Mutating a nanobody against an Elusimicrobiota NUDIX hydrolase

The starting design was a nanobody (VHH) that sat against a helix and the neighbouring strands and loops of a NUDIX hydrolase from an Elusimicrobiota bacterium, using framework residues as well as all three CDRs. The structures and changes in binding described here were predicted by computation, and none was measured.

Target sequence: MIKEFSSGGIVIRDDEILLILMKTITGEKVWTFPKGHIENGETQREAALREVFEETGVICEIIDEKEFYISHYFFYRNKKKIEKKVFWYLMKPVKDTGEIQTPQEIEDVKWVSIKESLGLLKYDSDKEMVAKLKEWKSR

Starting nanobody: QVQLQESGGGLVQAGGSLRLSCVASGRTSSFLLSVWFRQAPGKERKFVAAIRDDSTVYAESVKGRFTISRDNAKNTVHLQMNSLKPEDTAVYYCHSLLRGLGRFYWGKGTQVTVSS

Predicted complex (target, then binder):
């Protein structure tokens, strides 16, 4: 079993969150949150900030020192079982550059209301993050 | 205390060139991701160029005229600006993510003025 670690961002602006449209291995297009692999010499926070910028063109600040959520799941790649963890950080946008650095992987980038996001998101862990985000906002 | 410092700004005639530099002072840290922004009088800061490793991205308005680069030996990021136009007149800011520090930092900015 192979272990993979990624970091990503939940970028919030008022009642909107930033989502990406990516293509899966089967060619299906799925709305989800920006994330990517933690590279050698990066902290989890640095990887999250970098991946959000590369995939959305948005430069952010992390709101809390601690990760907001941890996704933990399993899948297969090339007939090998992968155990994946994703460390998620709440972020606020500082500046939108309008330029995506990974256009081959990312088909679109969209600000979506937190409410409407549940109709777009496919993965259960993404929906759980939205539920937790709604609780965080109400306090 | 970490601080980014831009240099290389100034007054230049249209069609001329300037080379901006961005260095990190204080604690020694390498650049993970560096971005140049510019701000014209009365306007918001706008993206100019970004570099991560050897990967670069440019705003459409500067493609072919500006080149962003990194000098790892000197821990410095550069913005070579050629074929300058009056529309390039702005304060230019370096905004960089530094290894081990977990956040972006702003520089204080350097003025570029392009006369016609």
């Amino acid at each position: 079993m192979i272990k993979e670690f990624s970091s990503g961002g939940i970028v919030i602006r008022d009642d909107e969150i930033l989502l990406i449209l990516m293509k899966t291995i089967t060619g299906e297009k799925v709305w989800t949150f920006p994330k990517g692999h933690i590279e050698n010499g990066e902290t989890q926070r640095e990887a999250a900030l970098r991946e959000v910028f590369e995939e959305t063109g948005v430069i952010c600040e992390i709101i809390d020192e601690k990760e907001f959520y941890i996704s933990h799941y399993f899948f297969y790649r090339n007939k090998k079982k992968i155990e994946k963890k994703v460390f998620w950080y709440l972020m606020k946008p500082v500046k939108d550059t309008g330029e995506i650095q990974t256009p081959q992987e990312i088909e679109d980038v969209k600000w979506v209301s937190i409410k409407e996001s549940l109709g777009l998101l496919k993965y259960d862990s993404d929906k759980e993050m939205v539920a937790k985000l709604k609780e965080w906002k109400s306090r | 205390q970490v601080q980014l410092q831009e240099s290389g700004g100034g007054l230049v005639q249209a069609g001329g060139s300037l080379r901006l530099s961005c260095v990190a002072s204080g604690r020694t840290s390498s650049f993970l991701l560096s971005v140049w922004f510019r701000q014209a009088p009365g306007k918001e800061r706008k993206f100019v160029a970004a570099i991560r490793d050897d990967s670069t991205v440019y705003a459409e308005s500067v493609k072919g005229r500006f080149t962003i680069s990194r000098d790892n030996a000197k821990n410095t990021v550069h913005l070579q600006m050629n074929s300058l136009k009056p529309e390039d007149t702005a304060v230019y800011y370096c905004h960089s993510l530094l290894r081990g520090l977990g956040r972006f930092y702003w520089g204080k900015g350097t003025q570029v003025t392009v006369s016609s």

Numbering runs sequentially along each chain, with no antibody scheme. In CDR3, the backbone of G100, L101 and G102 hydrogen bonded to target E46, while L97 lay against target E46 and L49. Binder L33 and A50 covered target F53, and binder V35, F37, H95 and F104 gathered around target I59. R52 in CDR2 formed salt bridges with target E39 and E54, and framework F37, R45 and F47 met the target stretch containing K95, T97 and E99. Each step was compared with the parent sequence, meaning the best design up to that point.

The first step was R52E, which reversed the charge of the CDR2 arginine that paired with target E39 and E54 and lay beside target R50. Predicted binding was far weaker, and the mutation was dropped. The nanobody could no longer be placed reliably on the target. A glutamate probably faced repulsion from both acidic residues, which would outweigh any attraction to R50.

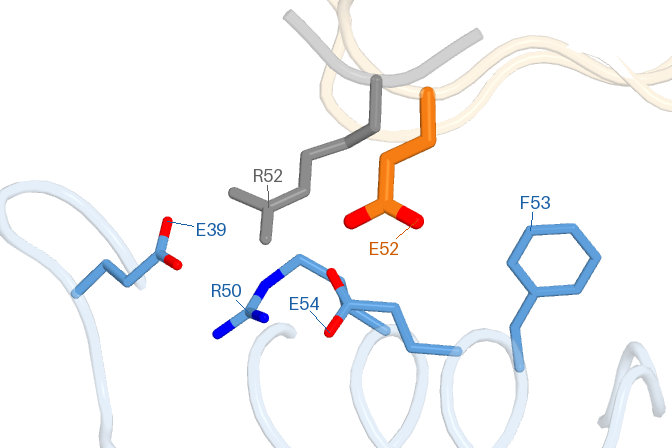
R52E is shown with the old side chain in gray, the new one in orange, and target E39, R50, F53 and E54 in blue. The close-ups each come from a single predicted structure, whose polar contacts are dashed; the text follows the consensus of the predictions, so the two can differ.

Next came F104L in CDR3, where the phenylalanine had rested on target I59. This variant was predicted to bind far more weakly and was set aside. Its position on the target was too uncertain to read contacts from, but the smaller leucine may have left the hydrophobic cluster around I59 underfilled.

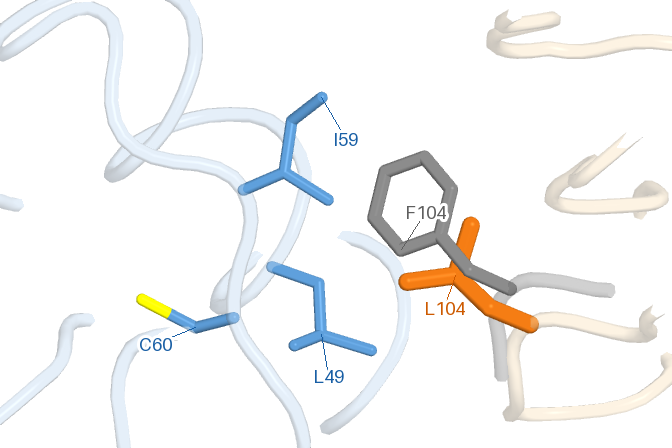
F104L is shown with target L49, I59 and C60.

G102L/R103V changed adjacent CDR3 residues: the glycine had bonded to target E46 through its backbone, and the arginine had only brushed target L49. The pair was predicted to be strongly deleterious and was not kept. No dependable binding mode emerged. Bulk at 102 or a branched valine at 103 could have distorted the loop, but their effects could not be separated.

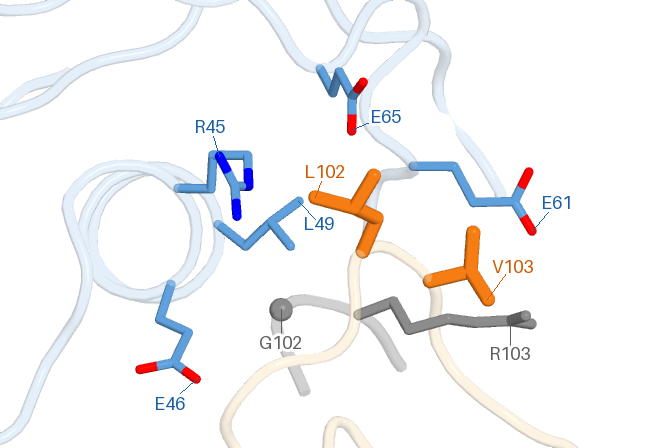
G102L/R103V is shown with target R45, E46, L49, E61 and E65.

R99Y replaced a CDR3 arginine that made only glancing contact with target N40, G41 and E46. The result was predicted to bind far more tightly and became the parent sequence. The tyrosine lay against target G41 and E42, although binder V57 lost its contact with target Q101. Glycine leaves the backbone exposed, and a flat ring probably fitted that surface better than a flexible arginine, even with acidic residues nearby.

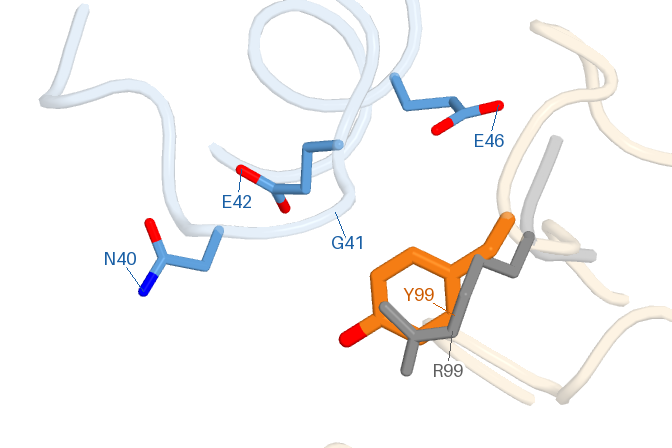
R99Y is shown with target N40, G41, E42 and E46.

On that background, S55R lengthened a CDR2 serine that had no consistent contact with the target. Predicted binding was stronger, and the mutation was carried forward. The arginine formed a salt bridge with target E54, while binder V35 gained contact with target F53 and binder V57 returned to target Q101. A long, positive side chain plausibly helped by reaching an acidic patch that serine could not.

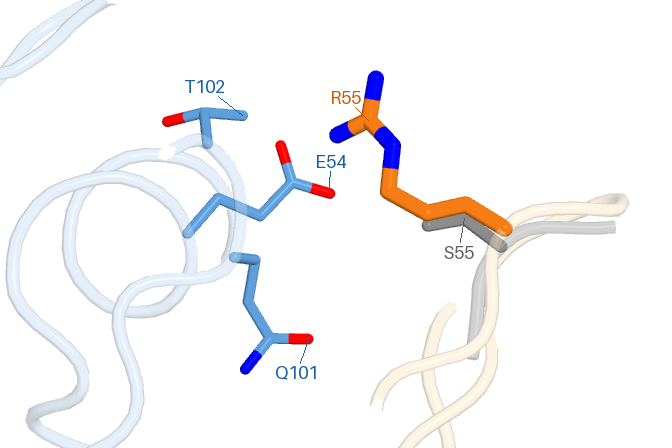
S55R is shown with target E54, Q101 and T102.

A50L/L98N altered the CDR2 alanine resting on target F53 and a CDR3 leucine that grazed target E46. The variant was predicted to bind far worse, so the parent sequence stayed. L50 still met F53, and N98 remained at the fringe of E46. Binder V35 lost its contact with F53, while binder E60 gained a backbone hydrogen bond to target E99. The larger residue at 50 may have crowded F53, though asparagine could also have unsettled CDR3.

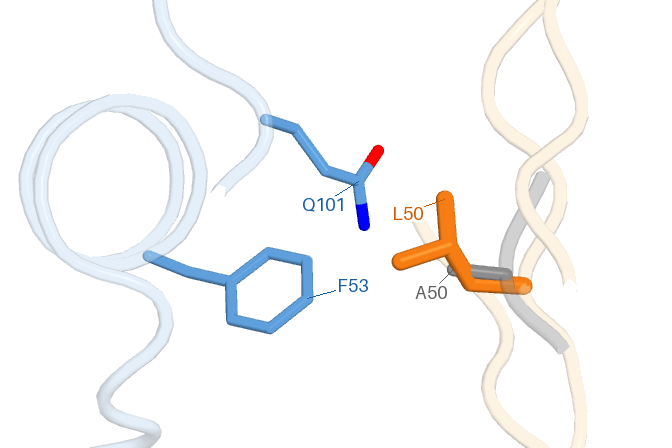
A50L is shown with target F53 and Q101.

L97Y put an aromatic ring in place of the CDR3 leucine lying against target E46 and L49. Predicted binding was much weaker, and leucine was retained. The modelled complex was too uncertain to interpret, but a rigid tyrosine may simply not have fitted so close to the helix.

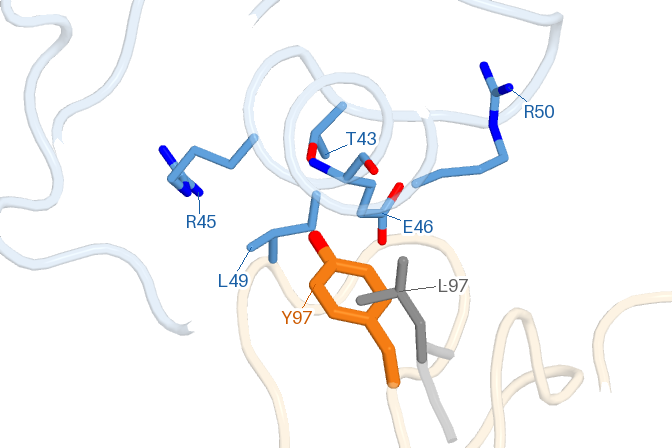
L97Y is shown with target T43, R45, E46, L49 and R50.

The next step was V57S/G102A. The CDR2 valine had touched target Q101, and the CDR3 glycine had made a backbone hydrogen bond to target E46. Together the mutations were predicted to be beneficial, and both entered the parent sequence. S57 hydrogen bonded to Q101, and A102 kept the bond to E46 while adding contact with target R45. Binder V35 lost contact with target I59, as did binder L97 with E46. A polar partner for the glutamine and a methyl group against the arginine were both plausible gains, but neither was tested alone.

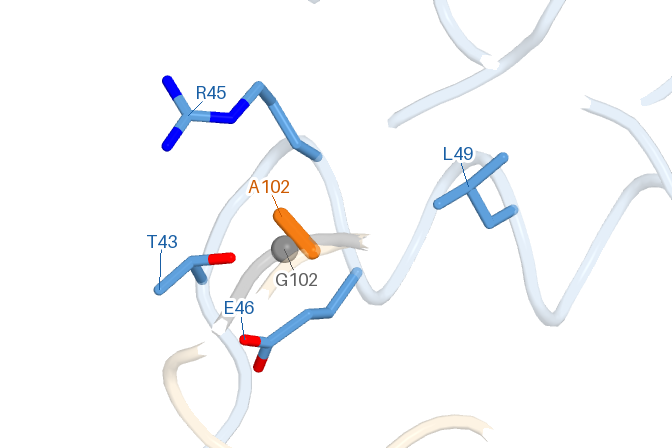
G102A is shown with target T43, R45, E46 and L49.

A102D then placed a negative charge where the alanine touched target R45 and bonded to target E46. It was predicted to be neutral, so alanine stayed. The aspartate preserved the backbone bond, hydrogen bonded to target T43 and formed a salt bridge with target R45, and binder L97 regained contact with E46. However, the new charge also sat near E46, and that repulsion, with the cost of shedding water, may have cancelled the gains.

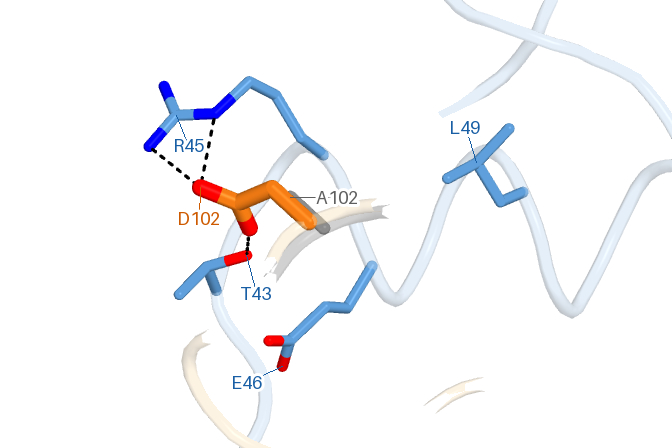
A102D is shown with target T43, R45, E46 and L49.

A50Q/A102Q exchanged the CDR2 alanine on target F53 and the CDR3 alanine at target R45 and E46 for glutamines. Predicted binding was far weaker, and the pair was discarded. Q102 kept the backbone bond and hydrogen bonded to target T43 and R45, whereas Q50 only skimmed target F53 and E54. Lost packing at F53 was a reasonable suspect, in line with the earlier enlargement of position 50, but a long residue at 102 could also have been costly.

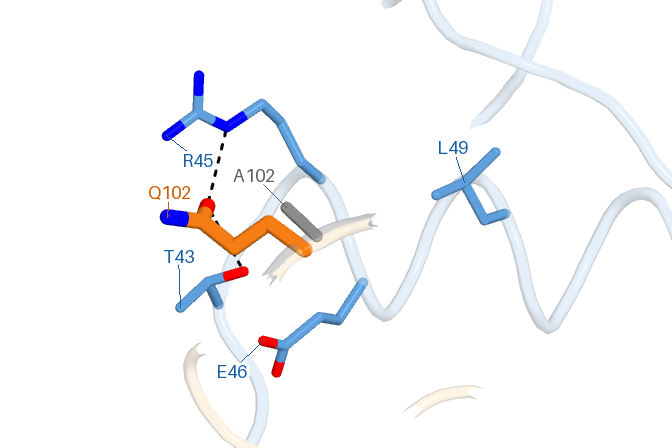
A102Q is shown with target T43, R45, E46 and L49.

In CDR3, Y99F/G100I removed the hydroxyl from the ring lying on target G41 and E42 and added a branched side chain to a glycine bonded to target E46. This design was predicted to bind more weakly and was not adopted. Both positions kept their partners, so the contacts did not explain the loss. Isoleucine may have strained a turn that suited glycine, or the hydroxyl may have mattered.

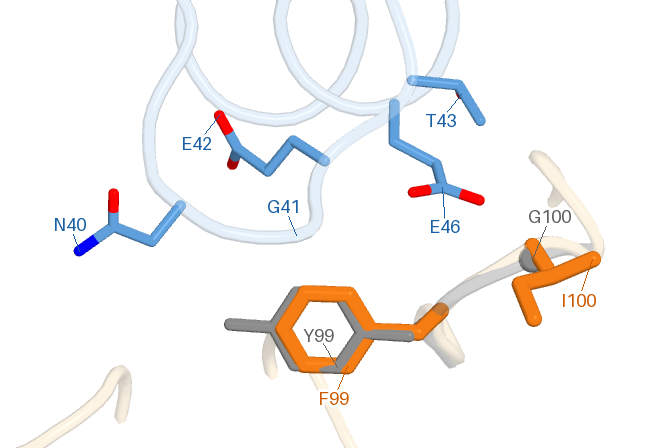
Y99F/G100I is shown with target N40, G41, E42, T43 and E46.

L101S swapped a CDR3 leucine, whose backbone bonded to target E46, for a small polar residue. Predicted binding was essentially unchanged, and the parent sequence stood. Serine made the same bond, suggesting that this position contributed mainly through its backbone.

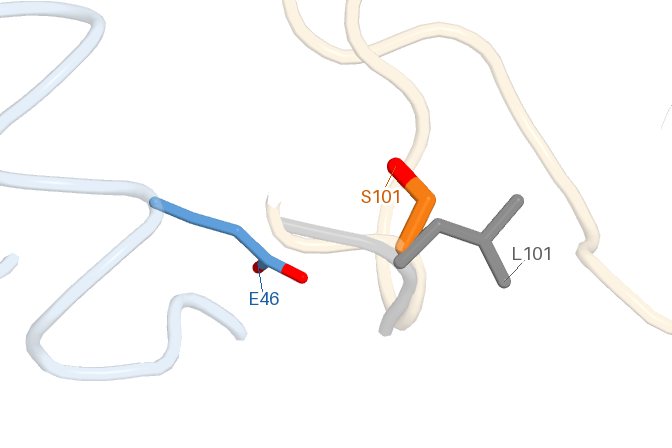
L101S is shown with target E46.

L97M/L98I changed neighbouring CDR3 leucines, the first resting on target L49 and the second hardly reaching target E46. The pair was predicted to bind about as well as the parent sequence and was not taken forward. M97 spread across target E46, L49 and R50, I98 remained marginal, and binder L32 lost contact with target E42. Flexible methionine apparently fitted where tyrosine had not, though the wider contact brought no net gain in this pairing.

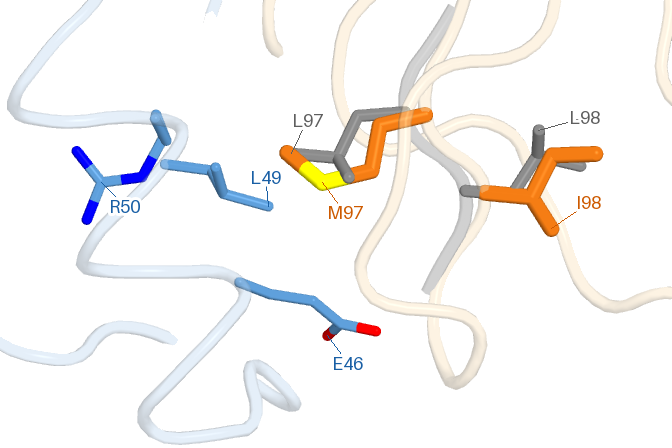
L97M/L98I is shown with target E46, L49 and R50.

R55K/S57T made conservative changes in CDR2, where the arginine by now only grazed target E54 and the serine hydrogen bonded to target Q101. The combination was predicted to be neutral, leaving the parent sequence in place. K55 found no lasting partner, while T57 kept the hydrogen bond and also leaned against Q101. The earlier salt bridge from position 55 may have become dispensable, or small gains and losses may have balanced.

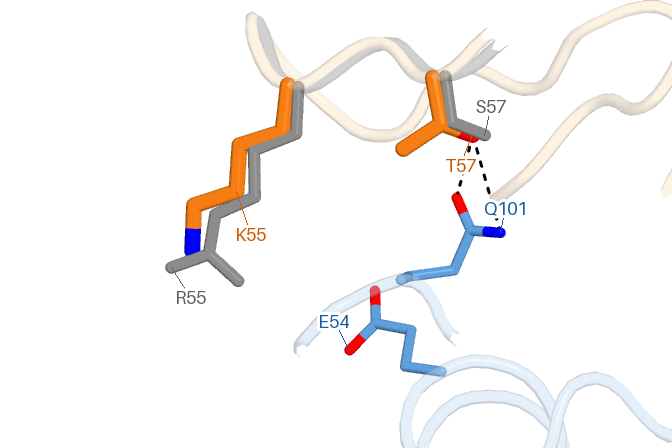
R55K/S57T is shown with target E54 and Q101.

L33H introduced a polar ring at the CDR1 leucine that lay against target R50 and F53. Predicted binding was weaker, and leucine was kept. The histidine touched target F53 and E54 but no longer R50, and binder Y99 lost contact with target E42. Leucine was probably the better match for the nonpolar surface formed by F53 and the aliphatic part of R50.

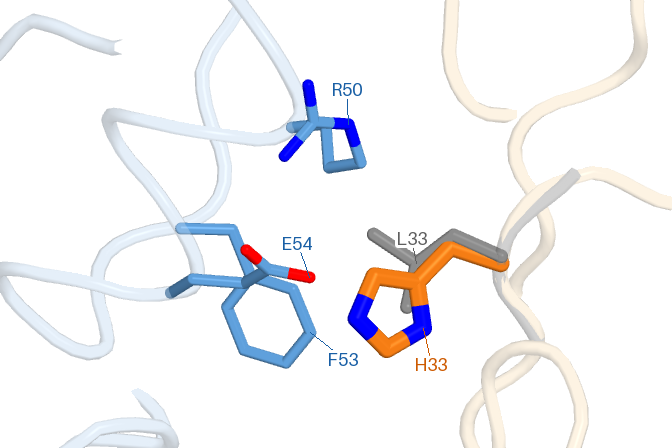
L33H is shown with target R50, F53 and E54.

The best design overall carried S55R/V57S/R99Y/G102A. It was predicted to bind far more tightly than the starting nanobody, and its interface was modelled with confidence.

Final nanobody: QVQLQESGGGLVQAGGSLRLSCVASGRTSSFLLSVWFRQAPGKERKFVAAIRDDRTSYAESVKGRFTISRDNAKNTVHLQMNSLKPEDTAVYYCHSLLYGLARFYWGKGTQVTVSS

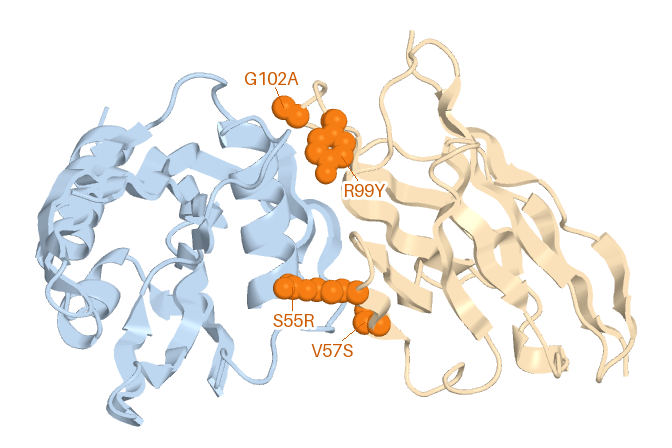
The final complex is shown with the target in pale blue, the binder in pale orange and the side chains that differ from the start as orange spheres.

Against this target, the predictions favor a CDR3 that presents the backbone of residues 100 to 102 to target E46, with tyrosine at 99 over target G41 and E42, leucine or methionine at 97 on target L49, and phenylalanine at 104 on target I59. They also favor arginine at binder position 52 for target E39 and E54, and leucine at 33 and alanine at 50 for target F53. Framework contacts with target I59, K95, T97 and E99 persisted, but were never probed by mutation. Binder positions 55, 57 and 101 allowed some choice: arginine or lysine, serine or threonine, and leucine or serine, respectively. Position 102 accepted alanine or aspartate.

The predictions argue against an acid at binder position 52, tyrosine at 97, leucine at 104 and histidine at 33. Larger residues at 50 and 100, and leucine or glutamine at 102, also look risky, though that evidence came only from paired mutations. Extra contacts alone did not ensure stronger predicted binding, and the largest gain came from giving a loosely engaged loop position a ring that could lie against the target.